Scientist: What surface does this minibinder cover on its target, the DUF192 domain-containing protein from Methylophilus?

Target: MKVMILHSQRTIVSTLNVAEGYFSRLRGLMFRKALNSGEGLLIKPCKQIHTHFMRFPIDAIFMDHKNVVIHIEHGLRPWKITPFYKQALSVLEVNQGCAVDINLGDTLEIVK

Starting binder: DELEIAEALLEFIIRKYGGYFNEEDRRLLRKVEAAYDRARGSEEGVEEYYRLFRRFIDLLEENEKRRQ

The predicted pose of the binder on its target:
Amino acid sequence: MKVMILHSQRTIVSTLNVAEGYFSRLRGLMFRKALNSGEGLLIKPCKQIHTHFMRFPIDAIFMDHKNVVIHIEHGLRPWKITPFYKQALSVLEVNQGCAVDINLGDTLEIVK
Amino acid sequence: DELEIAEALLEFIIRKYGGYFNEEDRRLLRKVEAAYDRARGSEEGVEEYYRLFRRFIDLLEENEKRRQ
Repeated sequence: MKVMILHSQRTIVSTLNVAEGYFSRLRGLMFRKALNSGEGLLIKPCKQIHTHFMRFPIDAIFMDHKNVVIHIEHGLRPWKITPFYKQALSVLEVNQGCAVDINLGDTLEIVK
Repeated sequence: DELEIAEALLEFIIRKYGGYFNEEDRRLLRKVEAAYDRARGSEEGVEEYYRLFRRFIDLLEENEKRRQ
């Protein structure tokens, strides 16, 4: 699965993993040494994330139920917790810098 | 400070998800909790605590998948 920015058709994730279970969502990227190039993790449902036990910074993209971007944490460092975003349904976690061309209000498209 | 954050996360996990723990989960949790006391005293103790914490998270996720 891939993730693309709808308006530009730019691929931002070429290898998407999805976390939907209670502990899968809690774990997220804990204990990992890195995300591979083009890799992303979609956490769903999700309104708030932590980066405890992470070893690298990320960009975290918060989206509503229509995959419209409502907030982005750029360069979120390990051992942090974000605010709770009431309108969020999911969060896409990518390598730092991968969200640089994404703006609030953009729609992200998940494609096979 | 990371140690205190990790313990706070552990307490959160217990409070929110403790109802899903089986006996294997609880047995490993007791080891994690015991390791926290030692972690306050040395860097070696901190590494043991983090190692056990990781094992606990791995076990919780594994057991969730088996319940599917």

Colleague: A largely aromatic patch of helix and loops, contacted mainly by the binder's first and third helices. All structures and outcomes here are computed, not measured.

Scientist: Take p.Phe53Leu + p.Arg54Tyr + p.Glu64Arg. Binder Phe53 meets the target's own Phe53, Arg54 touches target Phe31, and Glu64 hydrogen-bonds to the backbone of target Tyr22 and Phe23. Is this likely to harm binding?

Colleague: Yes, severely, by prediction. No reliable bound arrangement emerges. Arginine probably cannot accept Glu64's hydrogen bonds, but any of the three replacements could be responsible. The starting design remains our reference, the best so far.

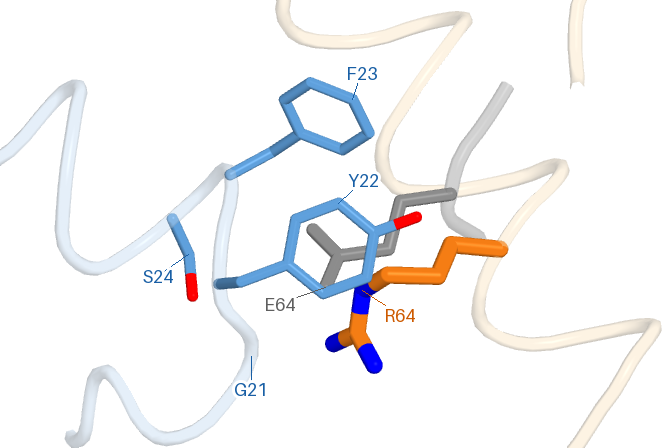
Close-up of p.Glu64Arg with target Gly21, Tyr22, Phe23 and Ser24; old side chains are gray, new ones orange and target residues blue. The close-ups each come from a single predicted structure, whose polar contacts are dashed; a bond that most other predictions lack is treated as absent in the text.

Scientist: How does p.Tyr17Arg + p.Tyr20Pro + p.Arg54Lys affect the bound state? Both tyrosines lie against target Tyr22 and Phe23, and Arg54 against Phe31.

Colleague: It is predicted to be greatly destabilised. The binder shifts: Arg17 only grazes target Arg25, Pro20 meets Phe84, and Lys54 keeps Phe31. Losing both rings while putting proline into a helix may dislodge this end.

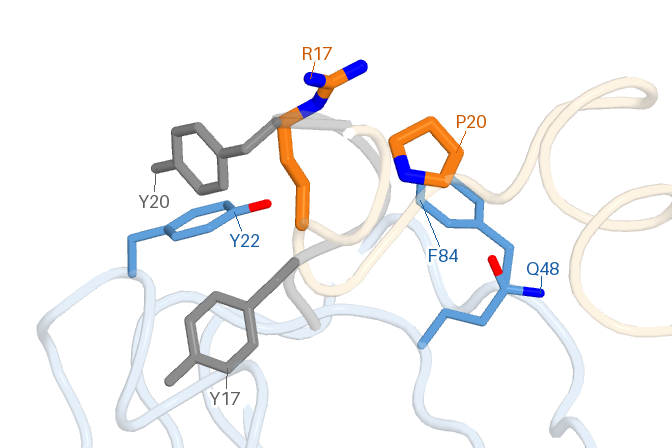
Close-up of p.Tyr17Arg + p.Tyr20Pro with target Tyr22, Gln48 and Phe84, the old binder overlaid on the new pose.

Scientist: Leu9, in the first helix, touches target His52 and Phe53. How would you categorise p.Leu9Phe?

Colleague: Affinity-enhancing, in the model. Phe9 gives up target Phe53 but keeps His52 and reaches Leu26, Met30 and His50. The larger ring probably fills space that leucine leaves empty. This mutant becomes the reference.

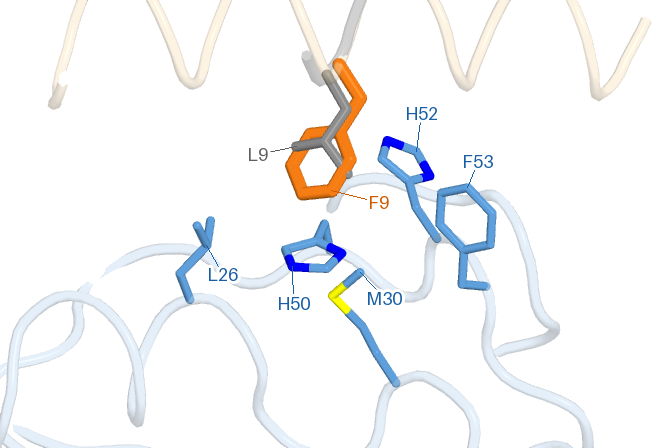
Close-up of p.Leu9Phe with target Leu26, Met30, His50, His52 and Phe53.

Scientist: Better, worse or tie for p.Phe9Leu + p.Tyr20Asp + p.Asp58Glu? Besides those Phe9 contacts, Tyr20 covers target Tyr22 and Phe23, and Asp58 forms a salt bridge with Arg27.

Colleague: Computed to be far worse. Leu9 retains only target His52, while Asp20 and Glu58 make no lasting contact. The reversal at position 9 presumably costs something, and the lost ring and salt bridge may add to it.

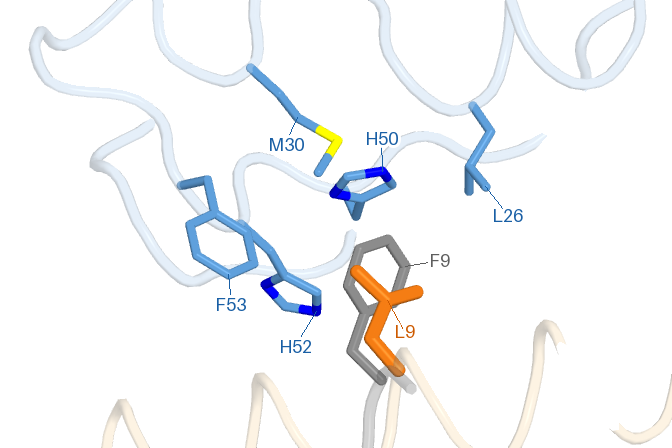
Close-up of p.Phe9Leu with target Leu26, Met30, His50, His52 and Phe53.

Scientist: How would p.Phe53Met, at the third-helix ring facing target Phe53, change the interaction?

Colleague: It is expected to weaken it. Methionine keeps that contact, but binder Tyr20 loses target Tyr22, and Glu64 loses a hydrogen bond to the Ser24 backbone. A rigid ring may seat the binder better than a flexible chain.

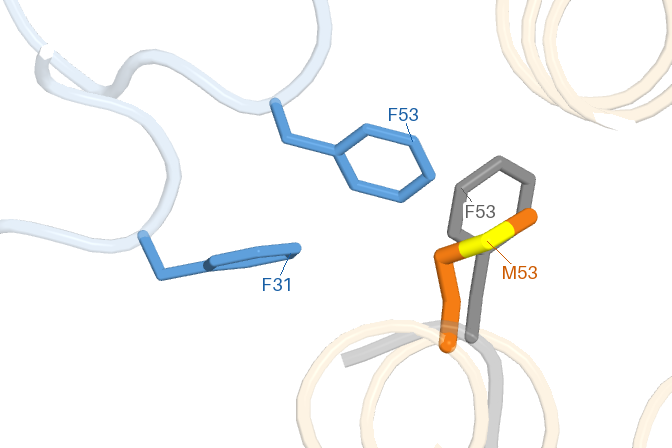
Close-up of p.Phe53Met with target Phe31 and Phe53.

Scientist: Is p.Phe9His + p.Ile57Val + p.Glu64Ser likely to be harmful? Phe9 sits among target Leu26, Met30 and the histidines, Ile57 touches Arg27 and Phe31, and Glu64 binds backbone.

Colleague: Yes, the predicted harm is large. His9 hydrogen-bonds to target His50 but loses Leu26 and Met30, Val57 adds Met30, and Ser64 loses the backbone bonds. The polar ring and short serine are plausible causes, though neither is isolated.

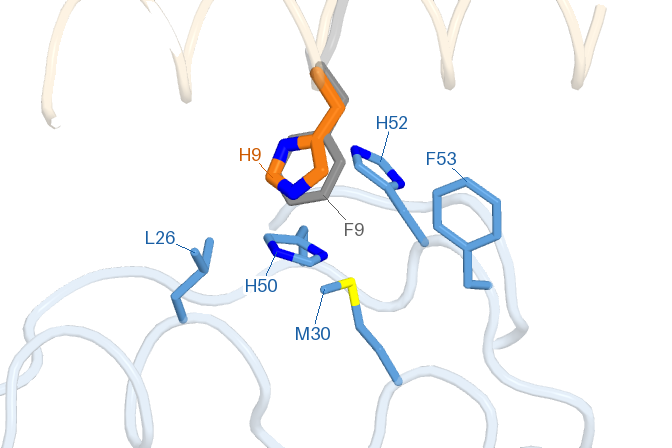
Close-up of p.Phe9His with target Leu26, Met30, His50, His52 and Phe53.

Scientist: Glu2 rests on target Trp79 and hydrogen-bonds to it. What does p.Glu2Arg do to the bound state?

Colleague: It is essentially unaltered in the prediction. Arg2 still rests on Trp79 without the hydrogen bond, suggesting that either long side chain serves. The reference stays.

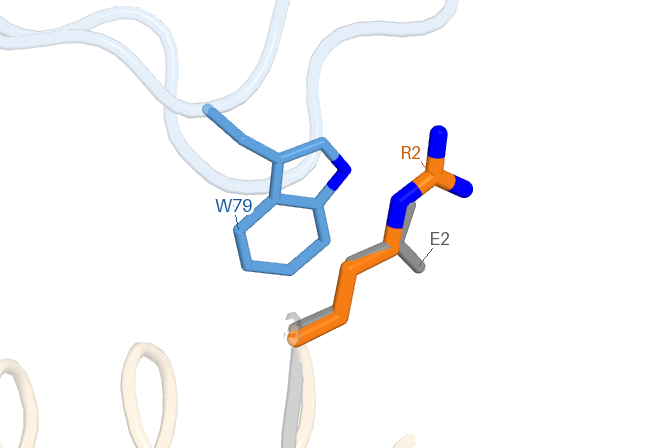
Close-up of p.Glu2Arg with target Trp79.

Scientist: Categorise p.Glu2Arg + p.Tyr20Leu + p.Arg67Ala. Glu2 contacts target Trp79, Tyr20 touches Phe23 and hydrogen-bonds to Tyr22, and Arg67 just brushes Phe23.

Colleague: Predicted to enhance affinity, so all three enter the reference. Arg2 stays on target Trp79, Leu20 covers Tyr22 and Phe23 without a hydrogen bond, and Ala67 has no persistent contact. Arg2 alone is neutral, so the gain probably involves the other replacements. Leucine may suit those rings, but the contacts don't settle it.

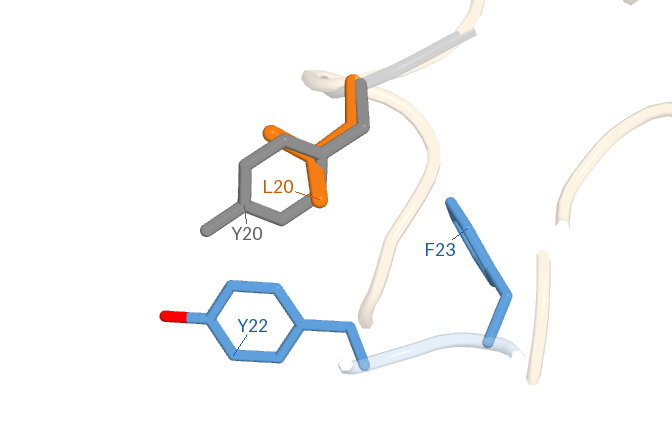
Close-up of p.Tyr20Leu with target Tyr22 and Phe23.

Scientist: Which tag fits p.Ile57Pro? Ile57 sits against target Arg27 and Phe31.

Colleague: Worse, by a wide computed margin. The model cannot place the binder with confidence. Proline lacks the backbone hydrogen a helix needs, so it probably distorts the third helix.

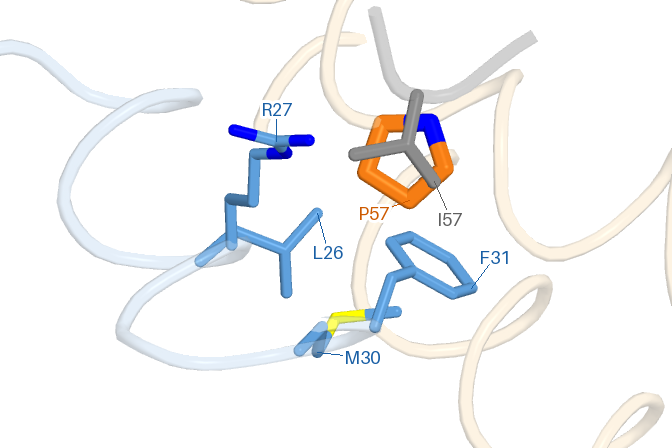
Close-up of p.Ile57Pro, overlaid on the earlier pose, with target Leu26, Arg27, Met30 and Phe31.

Scientist: Phe12, in the first helix, has no consistent target contact. How would p.Phe12Ala change the interaction?

Colleague: It likely wouldn't, going by the prediction. Ala12 makes none either, so the ring seems dispensable for binding. The reference keeps Phe12.

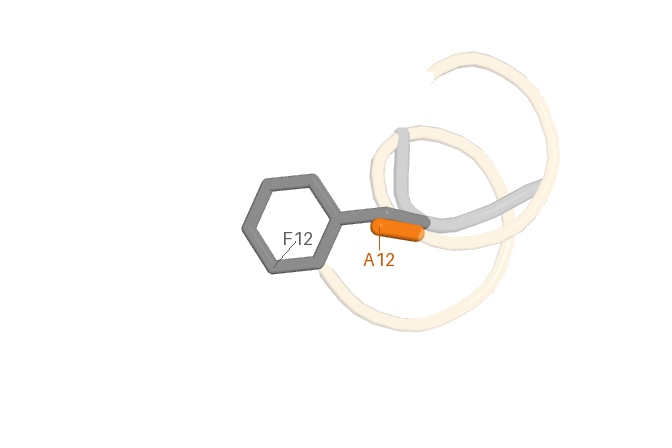
Close-up of p.Phe12Ala, with no target residue near enough to draw.

Scientist: Would p.Ile57Tyr, again replacing the isoleucine on target Arg27 and Phe31, be harmful?

Colleague: Yes, it is predicted to be. Tyr57 adds target Phe23, Leu26 and Met30, plus hydrogen bonds to the Phe23 and Arg27 backbone, while binder Phe21 loses Phe23. The bulky ring may crowd the interface; more contacts need not mean a better fit.

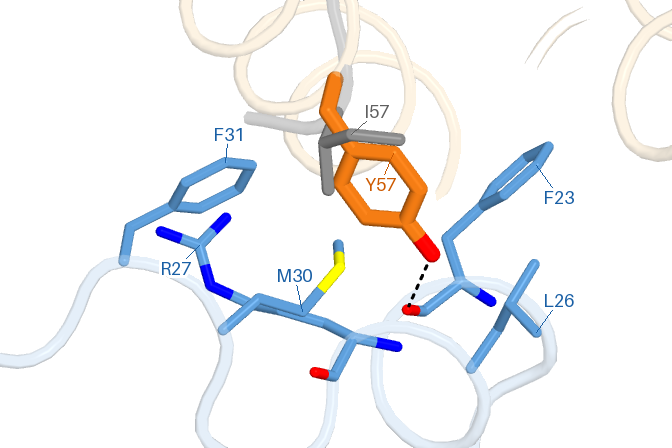
Close-up of p.Ile57Tyr with target Phe23, Leu26, Arg27, Met30 and Phe31.

Scientist: Ile5 touches target His52 and Trp79. What is the impact of p.Ile5Lys on the bound state?

Colleague: The modelled stability is about the same. Lys5 loses His52 but lies along Trp79 and hydrogen-bonds to its backbone, perhaps an even trade. Ile5 stays.

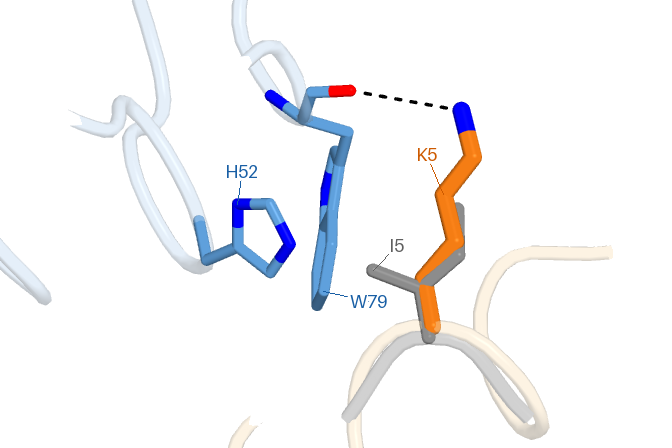
Close-up of p.Ile5Lys with target His52 and Trp79.

Scientist: What category suits p.Asn22Thr, at a binder loop residue with no stable target contact?

Colleague: Affinity-neutral, as computed. Thr22 also stays off the target, which probably explains it. The reference is unchanged.

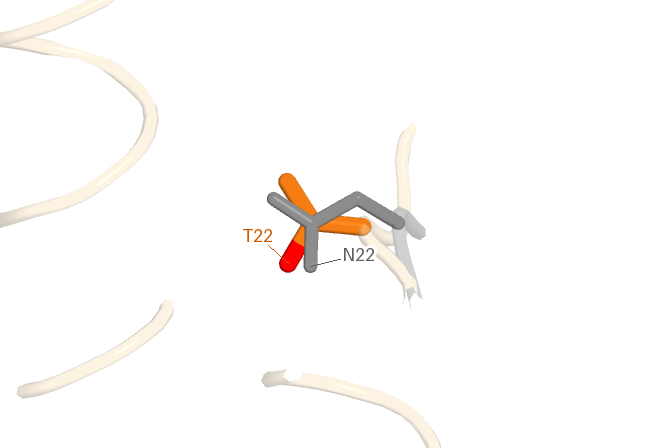
Close-up of p.Asn22Thr, with no target residue within drawing range.

Scientist: Tag p.Ile5Lys + p.Ala6Gly + p.Lys16Leu. Ile5 meets target His52 and Trp79, Ala6 meets Phe53 and Trp79, and Lys16 has no regular partner.

Colleague: Much worse in the model. Lys5 keeps only Trp79, Gly6 hardly reaches it, and Leu16 stays clear. Since Lys5 alone is tolerated, I suspect glycine, which removes a packing methyl and loosens helices, but this mutant cannot prove that.

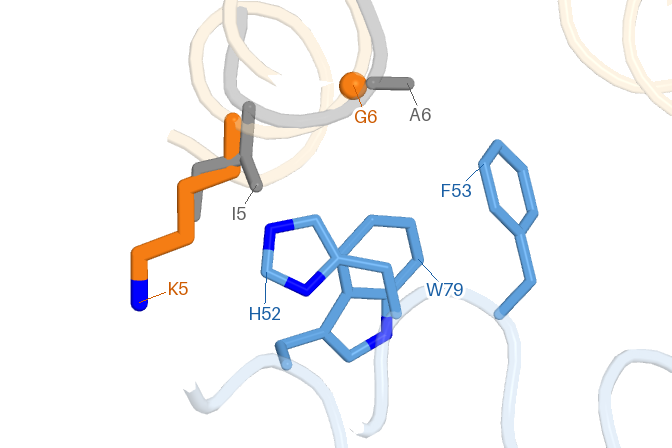
Close-up of p.Ile5Lys + p.Ala6Gly with target His52, Phe53 and Trp79.

Scientist: How would p.Ala39Gly change things? Ala39, in the second helix, doesn't engage the target.

Colleague: No real change in binding is expected. Gly39 doesn't engage it either, and glycine seems tolerable at this spot off the interface. Ala39 stays.

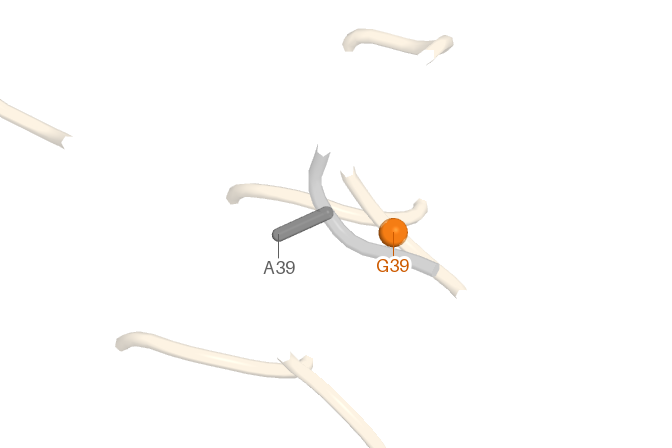
Close-up of p.Ala39Gly, with no target residue close enough to show.

Scientist: Is p.Glu7His likely to hurt? Glu7, in the first helix, has no sustained target contact.

Colleague: No, it is predicted to be neutral. His7 gains no partner, so the charge here probably matters little. The reference stands.

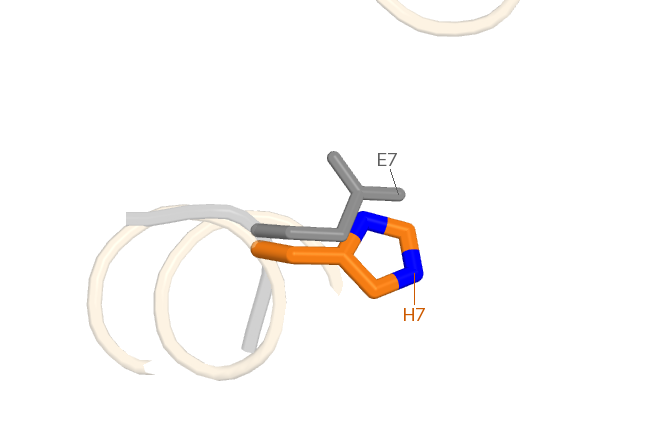
Close-up of p.Glu7His, with no target residue near enough to appear.

Scientist: Which design is best overall?

Colleague: The one carrying p.Glu2Arg + p.Leu9Phe + p.Tyr20Leu + p.Arg67Ala. Its predicted binding is far better than the starting design's, with a confidently modelled interface.

Final binder: DRLEIAEAFLEFIIRKYGGLFNEEDRRLLRKVEAAYDRARGSEEGVEEYYRLFRRFIDLLEENEKRAQ

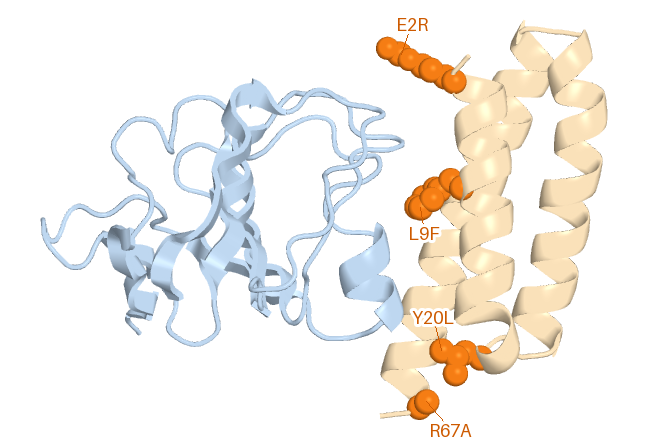
The whole final complex, with the target pale blue, the binder pale orange and side chains differing from the start as orange spheres.

Scientist: So what does this target want from a binder?

Colleague: The predictions favor hydrophobic packing of the right size. That means phenylalanine at binder position 9 against target Leu26, Met30, His50 and His52, another at 53 against target Phe53, and isoleucine at 57 against Arg27 and Phe31. The best design also covers target Tyr22 and Phe23 with Tyr17 and Leu20, and tucks Ala6 beside Trp79, where binder positions 2 and 5 tolerate long charged side chains.

Acidic residues supply the polar contacts, though none is tested alone: binder Asp58 and Glu61 pair with target Arg27, and Glu64 binds the Tyr22 and Phe23 backbone.

The predictions argue against proline or tyrosine at binder position 57 and methionine at 53. Less certainly, because they come with other replacements, they disfavor glycine at 6, histidine at 9, arginine at 17, proline or aspartate at 20, and giving up Glu64.